How does a binder hold on to a surface where positive charges lie among aromatic and aliphatic side chains? Charged groups are costly to pull out of water without a partner, while nonpolar groups need a close fit. That is the problem posed by a patch of strands and loops on the FAD-binding FR-type domain of probable respiratory burst oxidase homolog protein I, from Arabidopsis thaliana.

The target sequence: SRLYTVEICKVVIYPGNVVVLRMSKPTSFDYKSGQYVFVQCPSVSKFEWHPFSITSSPGDDYLSIHIRQRGDWTEGIKKAFSVVCHAPEAGKSGLLRADVPNQRSFPELLIDGPYGAPAQD

The starting binder, a nanobody (VHH): QVQLQESGGGLVQPGGSLRLSCAASGFYFSSYEMSWVRQAPGEGREWVSTIYPNTGETYYADSVKGRFTIARDNVKNTLYLLMDSLKSDDTAVYYCAREKGGLTVQKYWGQGTQVTVSS

The predicted pose of the binder on its target:
Amino acid sequence: SRLYTVEICKVVIYPGNVVVLRMSKPTSFDYKSGQYVFVQCPSVSKFEWHPFSITSSPGDDYLSIHIRQRGDWTEGIKKAFSVVCHAPEAGKSGLLRADVPNQRSFPELLIDGPYGAPAQD
Amino acid sequence: QVQLQESGGGLVQPGGSLRLSCAASGFYFSSYEMSWVRQAPGEGREWVSTIYPNTGETYYADSVKGRFTIARDNVKNTLYLLMDSLKSDDTAVYYCAREKGGLTVQKYWGQGTQVTVSS
């Protein structure tokens, strides 16, 4: 497995405390359905790595992960990404999103992987 | 050519149910996040629900949780919204949307179907 610095392309924060991140897929990054990556966000923690299943398809030109809020690190993730998001519609839904940050760059993200056995289908 | 065609709207009494459909063509339906978005008269668009292609994760606006169910049928290339316990506040035009795919594939909207909840 290899370490990658990735470029965030899209952020969605859903009601129910889920952060969905879409990021660029490095050309050399080859994975199978069911595999996962370890993620570090240096602005939240310079030391912690946490595993997340890859939710995109292997043929997509991007990678995605869905991060459920479960503890201090994932709360830090939500806070870090919330700063660059806005309510896209009338704001009644509770959705926040960003395709391109307004005045701030997205928090930096490092990815280690892929890991795990392919899904059986 | 991408096409999204909503149907199933209509007039319904409070507490009633409807099923909206969105027939999709011109793209690989099974590969895209799909959403329902609604717009009441004189208001902005309000996101309602999203369904993801691979893992099938679903998300709902707080205003519809427990009452609405999003579903997809990748064989028929059709997106659904099952609406229960309808309220007058649900009155709106409901749009099917294919979410933005990567950097170059933009979000695409259908024409909408009217849902009216009144006695």

All structures and binding effects here are computed predictions, and none has been measured. Residues are numbered sequentially along each chain, not by an antibody scheme. Each mutant is made from the running best, initially the starting design, and compared with it.

Q: What does E33→W, in the binder's CDR1, do?

A: The mutant is expected to be a far weaker binder. E33 forms salt bridges with target K10 and R22, whereas the tryptophan mutant cannot be placed reliably on the target. A bulky neutral ring cannot balance those charges, so lost pairing, crowding or both are likely causes.

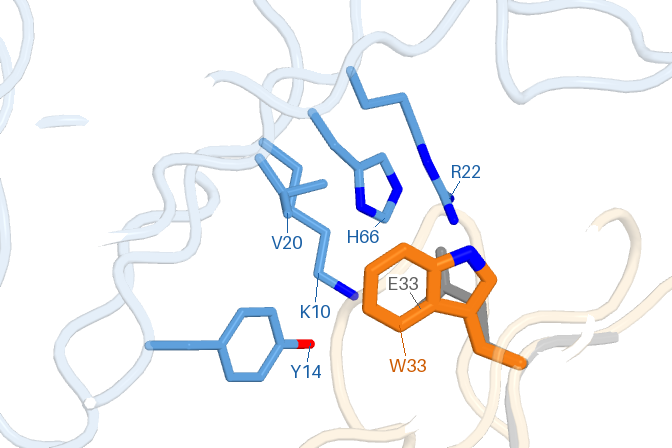
E33→W with target K10, Y14, R22 and H66, showing the old side chain in gray, the new one in orange and target residues in blue. Each close-up shows one of several predicted models, with close polar atoms joined by dashes; the description keeps to bonds found in a majority of the models.

Q: What about Y59→D, in CDR2?

A: It brings a large predicted loss. Binder Y59 rests against target Y14, V18 and H66 and hydrogen-bonds to H66. With aspartate, no dependable complex emerges. Presumably the short, charged side chain leaves uncovered the surface that the ring shields from water.

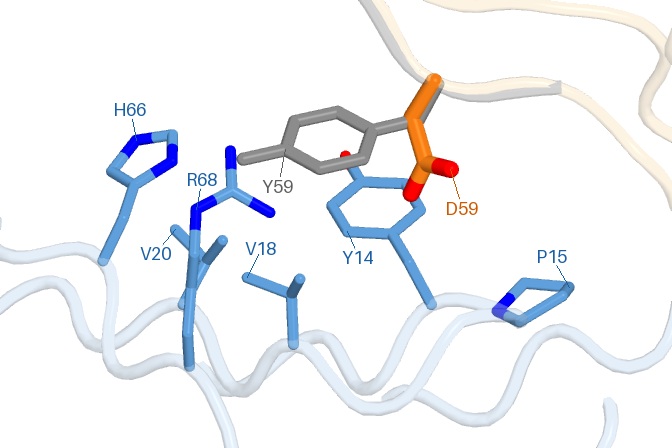
Y59→D beside target Y14, V18, H66 and R68.

Q: How does the binder fare with T50→D, also in CDR2?

A: Much weaker binding is predicted. T50 only grazes target Y14, yet the mutant has no convincing bound arrangement. So light a contact does not explain the result, though a carboxylate may be costly to accommodate near that ring.

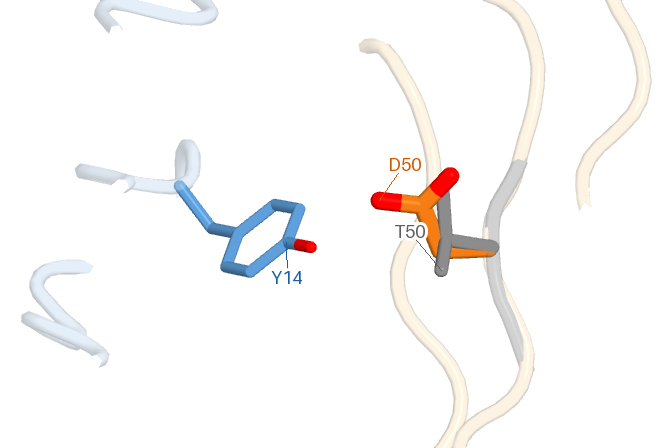
T50→D next to target Y14.

Q: Suppose the binder takes Y59→L in CDR2. What follows?

A: The predicted loss is large. Tyrosine's fit against target Y14, V18 and H66 gives way to an uncertain placement of the whole binder. Leucine is nonpolar but has neither a flat ring nor a hydroxyl for H66, which suggests that hydrophobicity alone is not enough here.

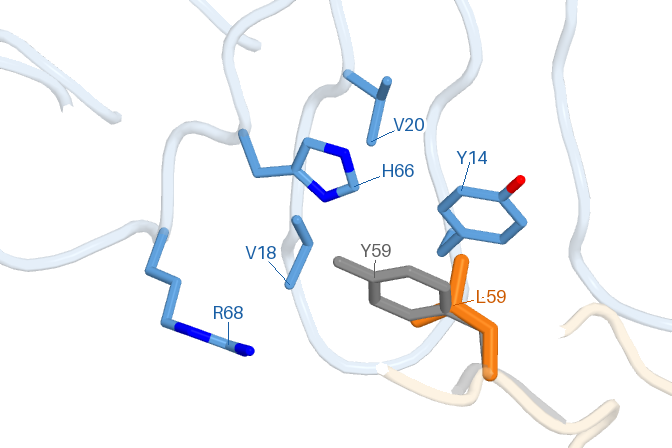
Y59→L among target Y14, V18, V20 and H66.

Q: What is the effect of T55→S in the binder's CDR2?

A: Predicted binding is about the same, and the start remains the running best. Binder T55 leans on the target's own T55, while serine, a methyl group smaller, makes no lasting contact. That touch appears to contribute little.

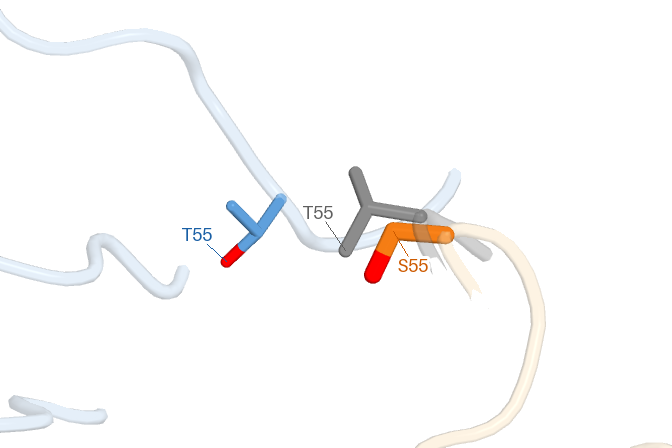
Binder mutation T55→S opposite target T55.

Q: And Y52→N, in the same loop?

A: This is expected to be a much weaker binder. Y52 lies against target Y14 and H66 and hydrogen-bonds to Y14; with asparagine, the model finds no trustworthy way to dock. An amide can still form hydrogen bonds, but it probably lacks the reach and breadth to replace the ring.

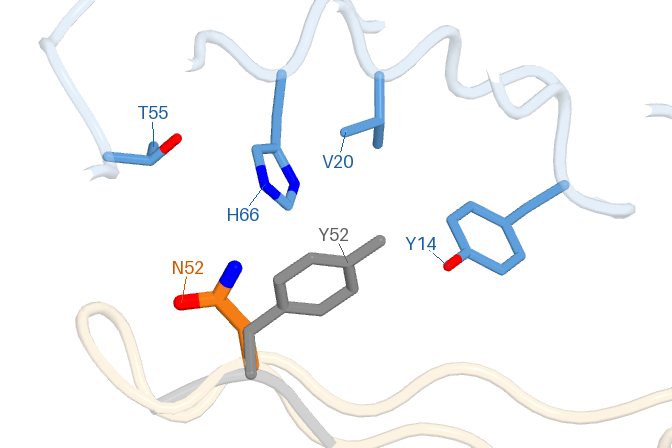
Y52→N with target Y14, V20, T55 and H66.

Q: What happens when N54→H and Y59→K are made together in CDR2?

A: The pair gives a large predicted loss. Beforehand, binder N54 hydrogen-bonds to the backbone of target T55, and binder Y59 covers target Y14, V18 and H66. Afterward, no contacts can be assigned with confidence. The other Y59 mutants make the missing ring a plausible cause, but the two mutations are not separated here.

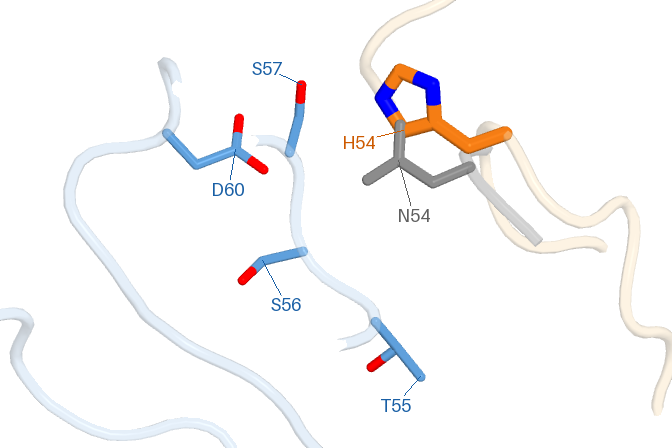
N54→H near target T55, S56, S57 and D60.

Q: How about Y52→N in CDR2 combined with E99→H in CDR3?

A: A far weaker binder is expected, so the start stays the running best. The mutations remove the ring that meets target Y14 and H66 and the carboxylate that pairs with target R97, and the resulting complex is uncertain. Since Y52→N alone gives a large predicted loss, the effect of E99→H cannot be read from this mutant.

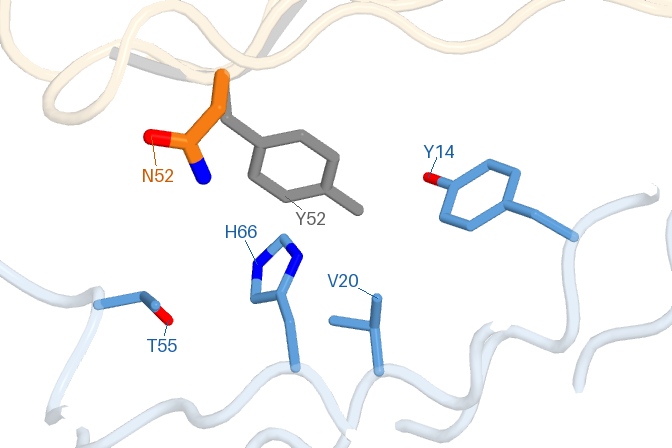
Y52→N in the double mutant, with target Y14, V20, T55 and H66.

Q: What comes of K107→Y, in CDR3?

A: It gives a predicted gain and becomes the running best. Binder K107 holds a positive charge close to target R97, whereas tyrosine is neutral and just brushes target K10 and R97. Binder E99 also picks up salt bridges with target K10 and R22. Relief of repulsion and better charge pairing seem likelier explanations than the ring's own light contacts.

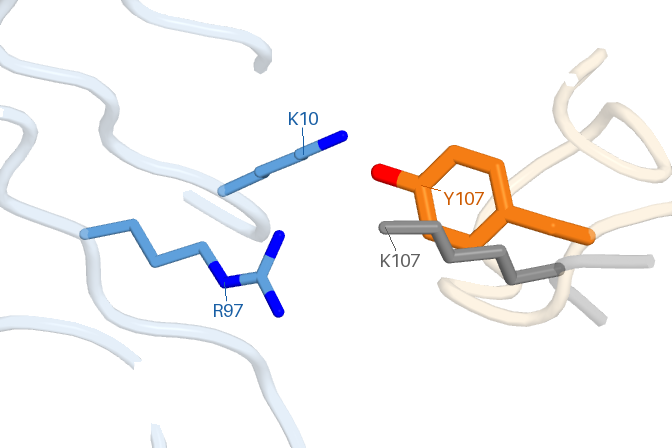
K107→Y beside target K10 and R97.

Q: With Y107 in place, what does N54→T in CDR2 do?

A: Expected binding is essentially unchanged, and N54 stays. In the running best, it hydrogen-bonds to target S57 and to the backbone of target T55 and S56. Threonine keeps only the T55 bond, while binder E33 gains a salt bridge with target K10. These changes may offset each other, or the loop bonds may be worth little because water can replace them.

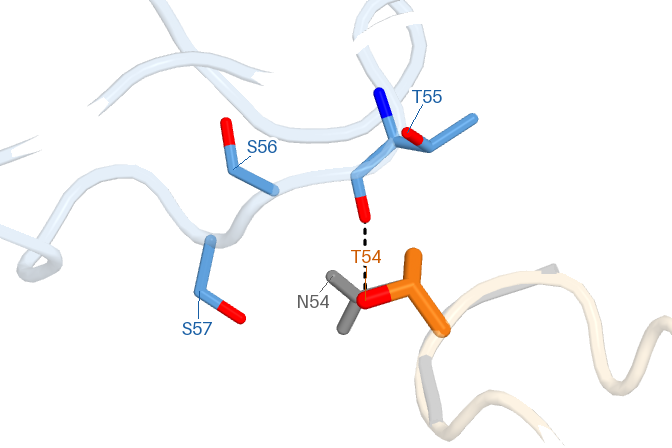
N54→T alongside target T55, S56 and S57.

Q: Where does V105→F, in CDR3, leave the design?

A: It is expected to be a stronger binder, and the mutation is carried forward. Valine reaches only target D99, but phenylalanine spreads across target K10, V12, R97, A98 and D99. The backbone of binder T104 also gains a hydrogen bond to target K10. Lysine and arginine have long hydrocarbon stems, which, with valine and alanine nearby, probably offer the ring a nonpolar bed.

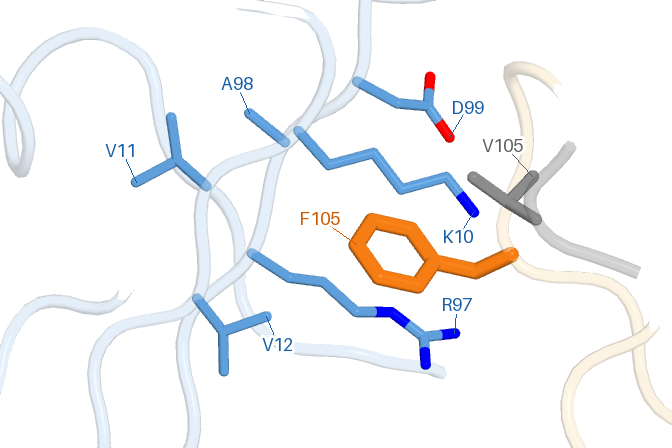
V105→F with target K10, V12, R97, A98 and D99.

Q: What if Y59→Q in CDR2 comes with G102→E in CDR3?

A: The result is a large predicted loss, and neither is kept. Binder Y59 normally engages target Y14, V18 and H66, and the backbone of binder G102 hydrogen-bonds to target K10. The mutant has no reliable binding geometry. Losing the tyrosine may suffice, though replacing a flexible glycine could also distort CDR3.

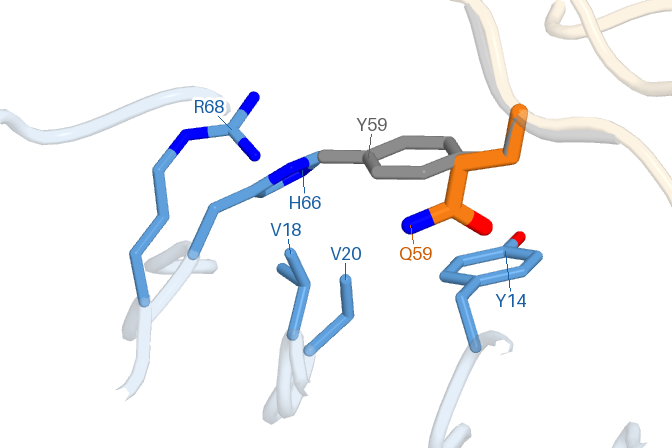
Y59→Q near target Y14, V18, H66 and R68.

Q: How do E57→Q in CDR2 and L103→P in CDR3 fare together?

A: They yield a predicted gain, and both enter the running best. Binder E57 has a salt bridge with target R68 and both touches and hydrogen-bonds to target H66; glutamine merely skims them. Proline, like leucine, hardly meets target K10, D99 and V100.

Binder T104 now rests on target D99 but loses its backbone bond to K10, and binder D62 loses contact with target P15 and S93. These contacts do not explain the gain. Proline might stiffen the loop in a useful shape, but neither mutation can be credited alone.

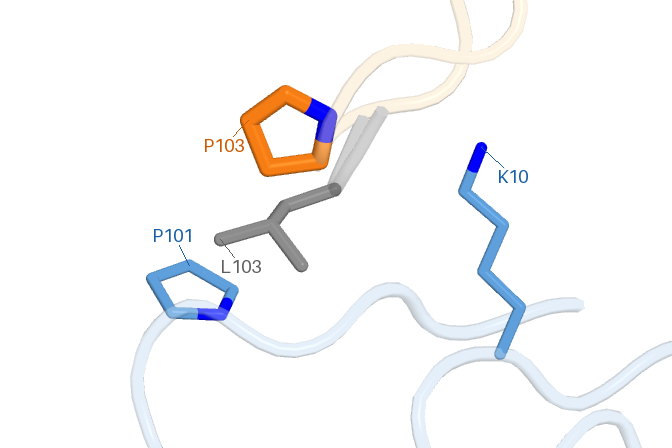
L103→P beside target K10 and P101.

Q: What does N54→G do in this version of CDR2?

A: The prediction hardly moves, so N54 is retained. Its hydrogen bonds to target S57 and the T55 backbone disappear, and glycine makes no persistent contact. Together with the threonine mutant, this suggests that those bonds are dispensable.

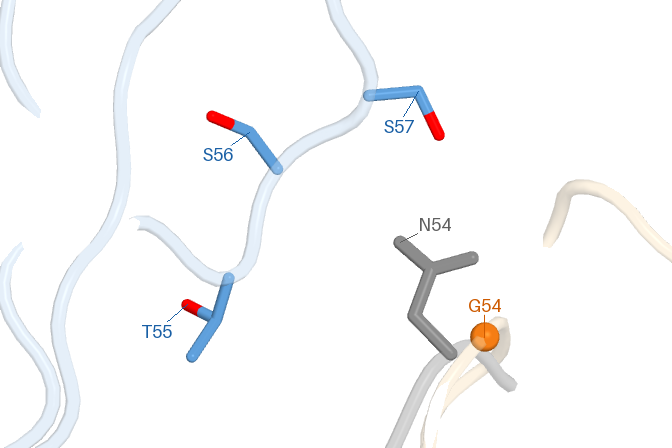
N54→G with target T55, S56 and S57.

Q: And P103→E, in CDR3?

A: Comparable binding is expected, and proline stays. Where proline only grazes the target, glutamate settles against target V100. Binder D62 recovers its contacts with target P15 and S93, and binder T104 trades target D99 for its backbone bond to K10. Proline's rigidity therefore seems unnecessary here.

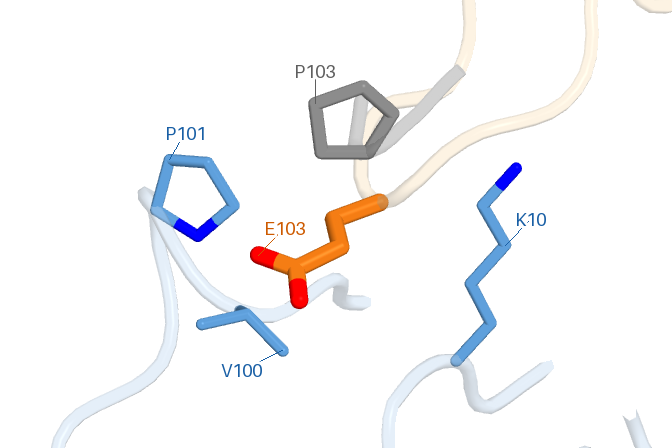
P103→E near target K10, V100 and P101.

Q: What follows from Y52→F, in CDR2?

A: There is no clear predicted gain or loss, and Y52 is kept. Phenylalanine gives up the hydrogen bond to target Y14 but still lies against Y14 and H66. Elsewhere, binder E46 meets target A90, and binder D62 and T104 gain backbone hydrogen bonds to target S93 and K10, respectively. Set beside Y52→N, this implies that the ring matters more than its hydroxyl.

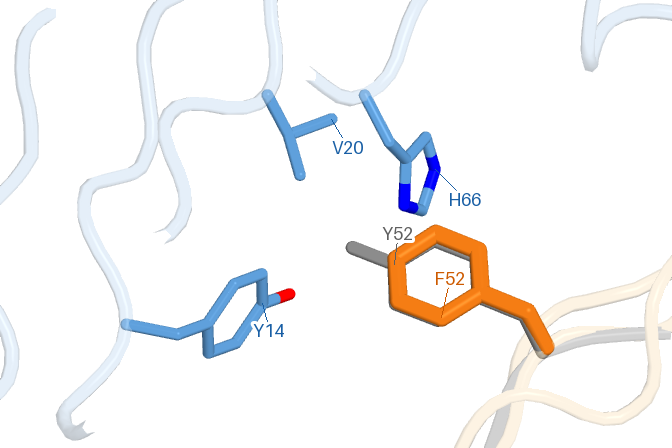
Y52→F with target Y14, V20 and H66.

The overall best design carries E57→Q, L103→P, V105→F and K107→Y. It is expected to be a far stronger binder than the start, and its interface is modelled with confidence.

Its sequence: QVQLQESGGGLVQPGGSLRLSCAASGFYFSSYEMSWVRQAPGEGREWVSTIYPNTGQTYYADSVKGRFTIARDNVKNTLYLLMDSLKSDDTAVYYCAREKGGPTFQYYWGQGTQVTVSS

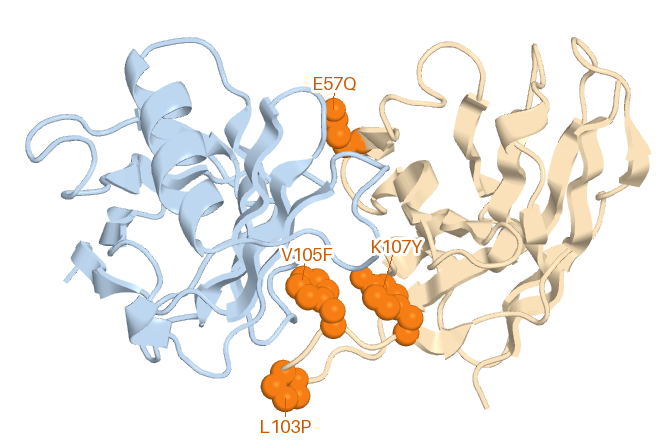
The whole final complex, with the target in pale blue, the binder in pale orange and the side chains that differ from the start as orange spheres.

The predictions favor a binder that covers target Y14, V18 and H66 with aromatic rings: tyrosine or phenylalanine at binder position 52, and tyrosine at 59. They also favor acidic partners for target K10 and R22. In the final model, binder E33 pairs with R22 and binder E99 with both, although E99 is never mutated alone.

In CDR3, they favor a broad nonpolar side chain such as phenylalanine at 105, and neutral tyrosine over lysine at 107, where the final model shows a hydrogen bond to target R97. The framework adds contacts whose worth is untested, notably binder W47 against target Y14, P15, S93 and L95. Binder positions 54, 55 and 103 tolerate the single mutations tried.

The predictions argue against non-aromatic replacements at binder positions 52 and 59, tryptophan in place of the acid at 33, aspartate at 50, and a positive charge beside target R97.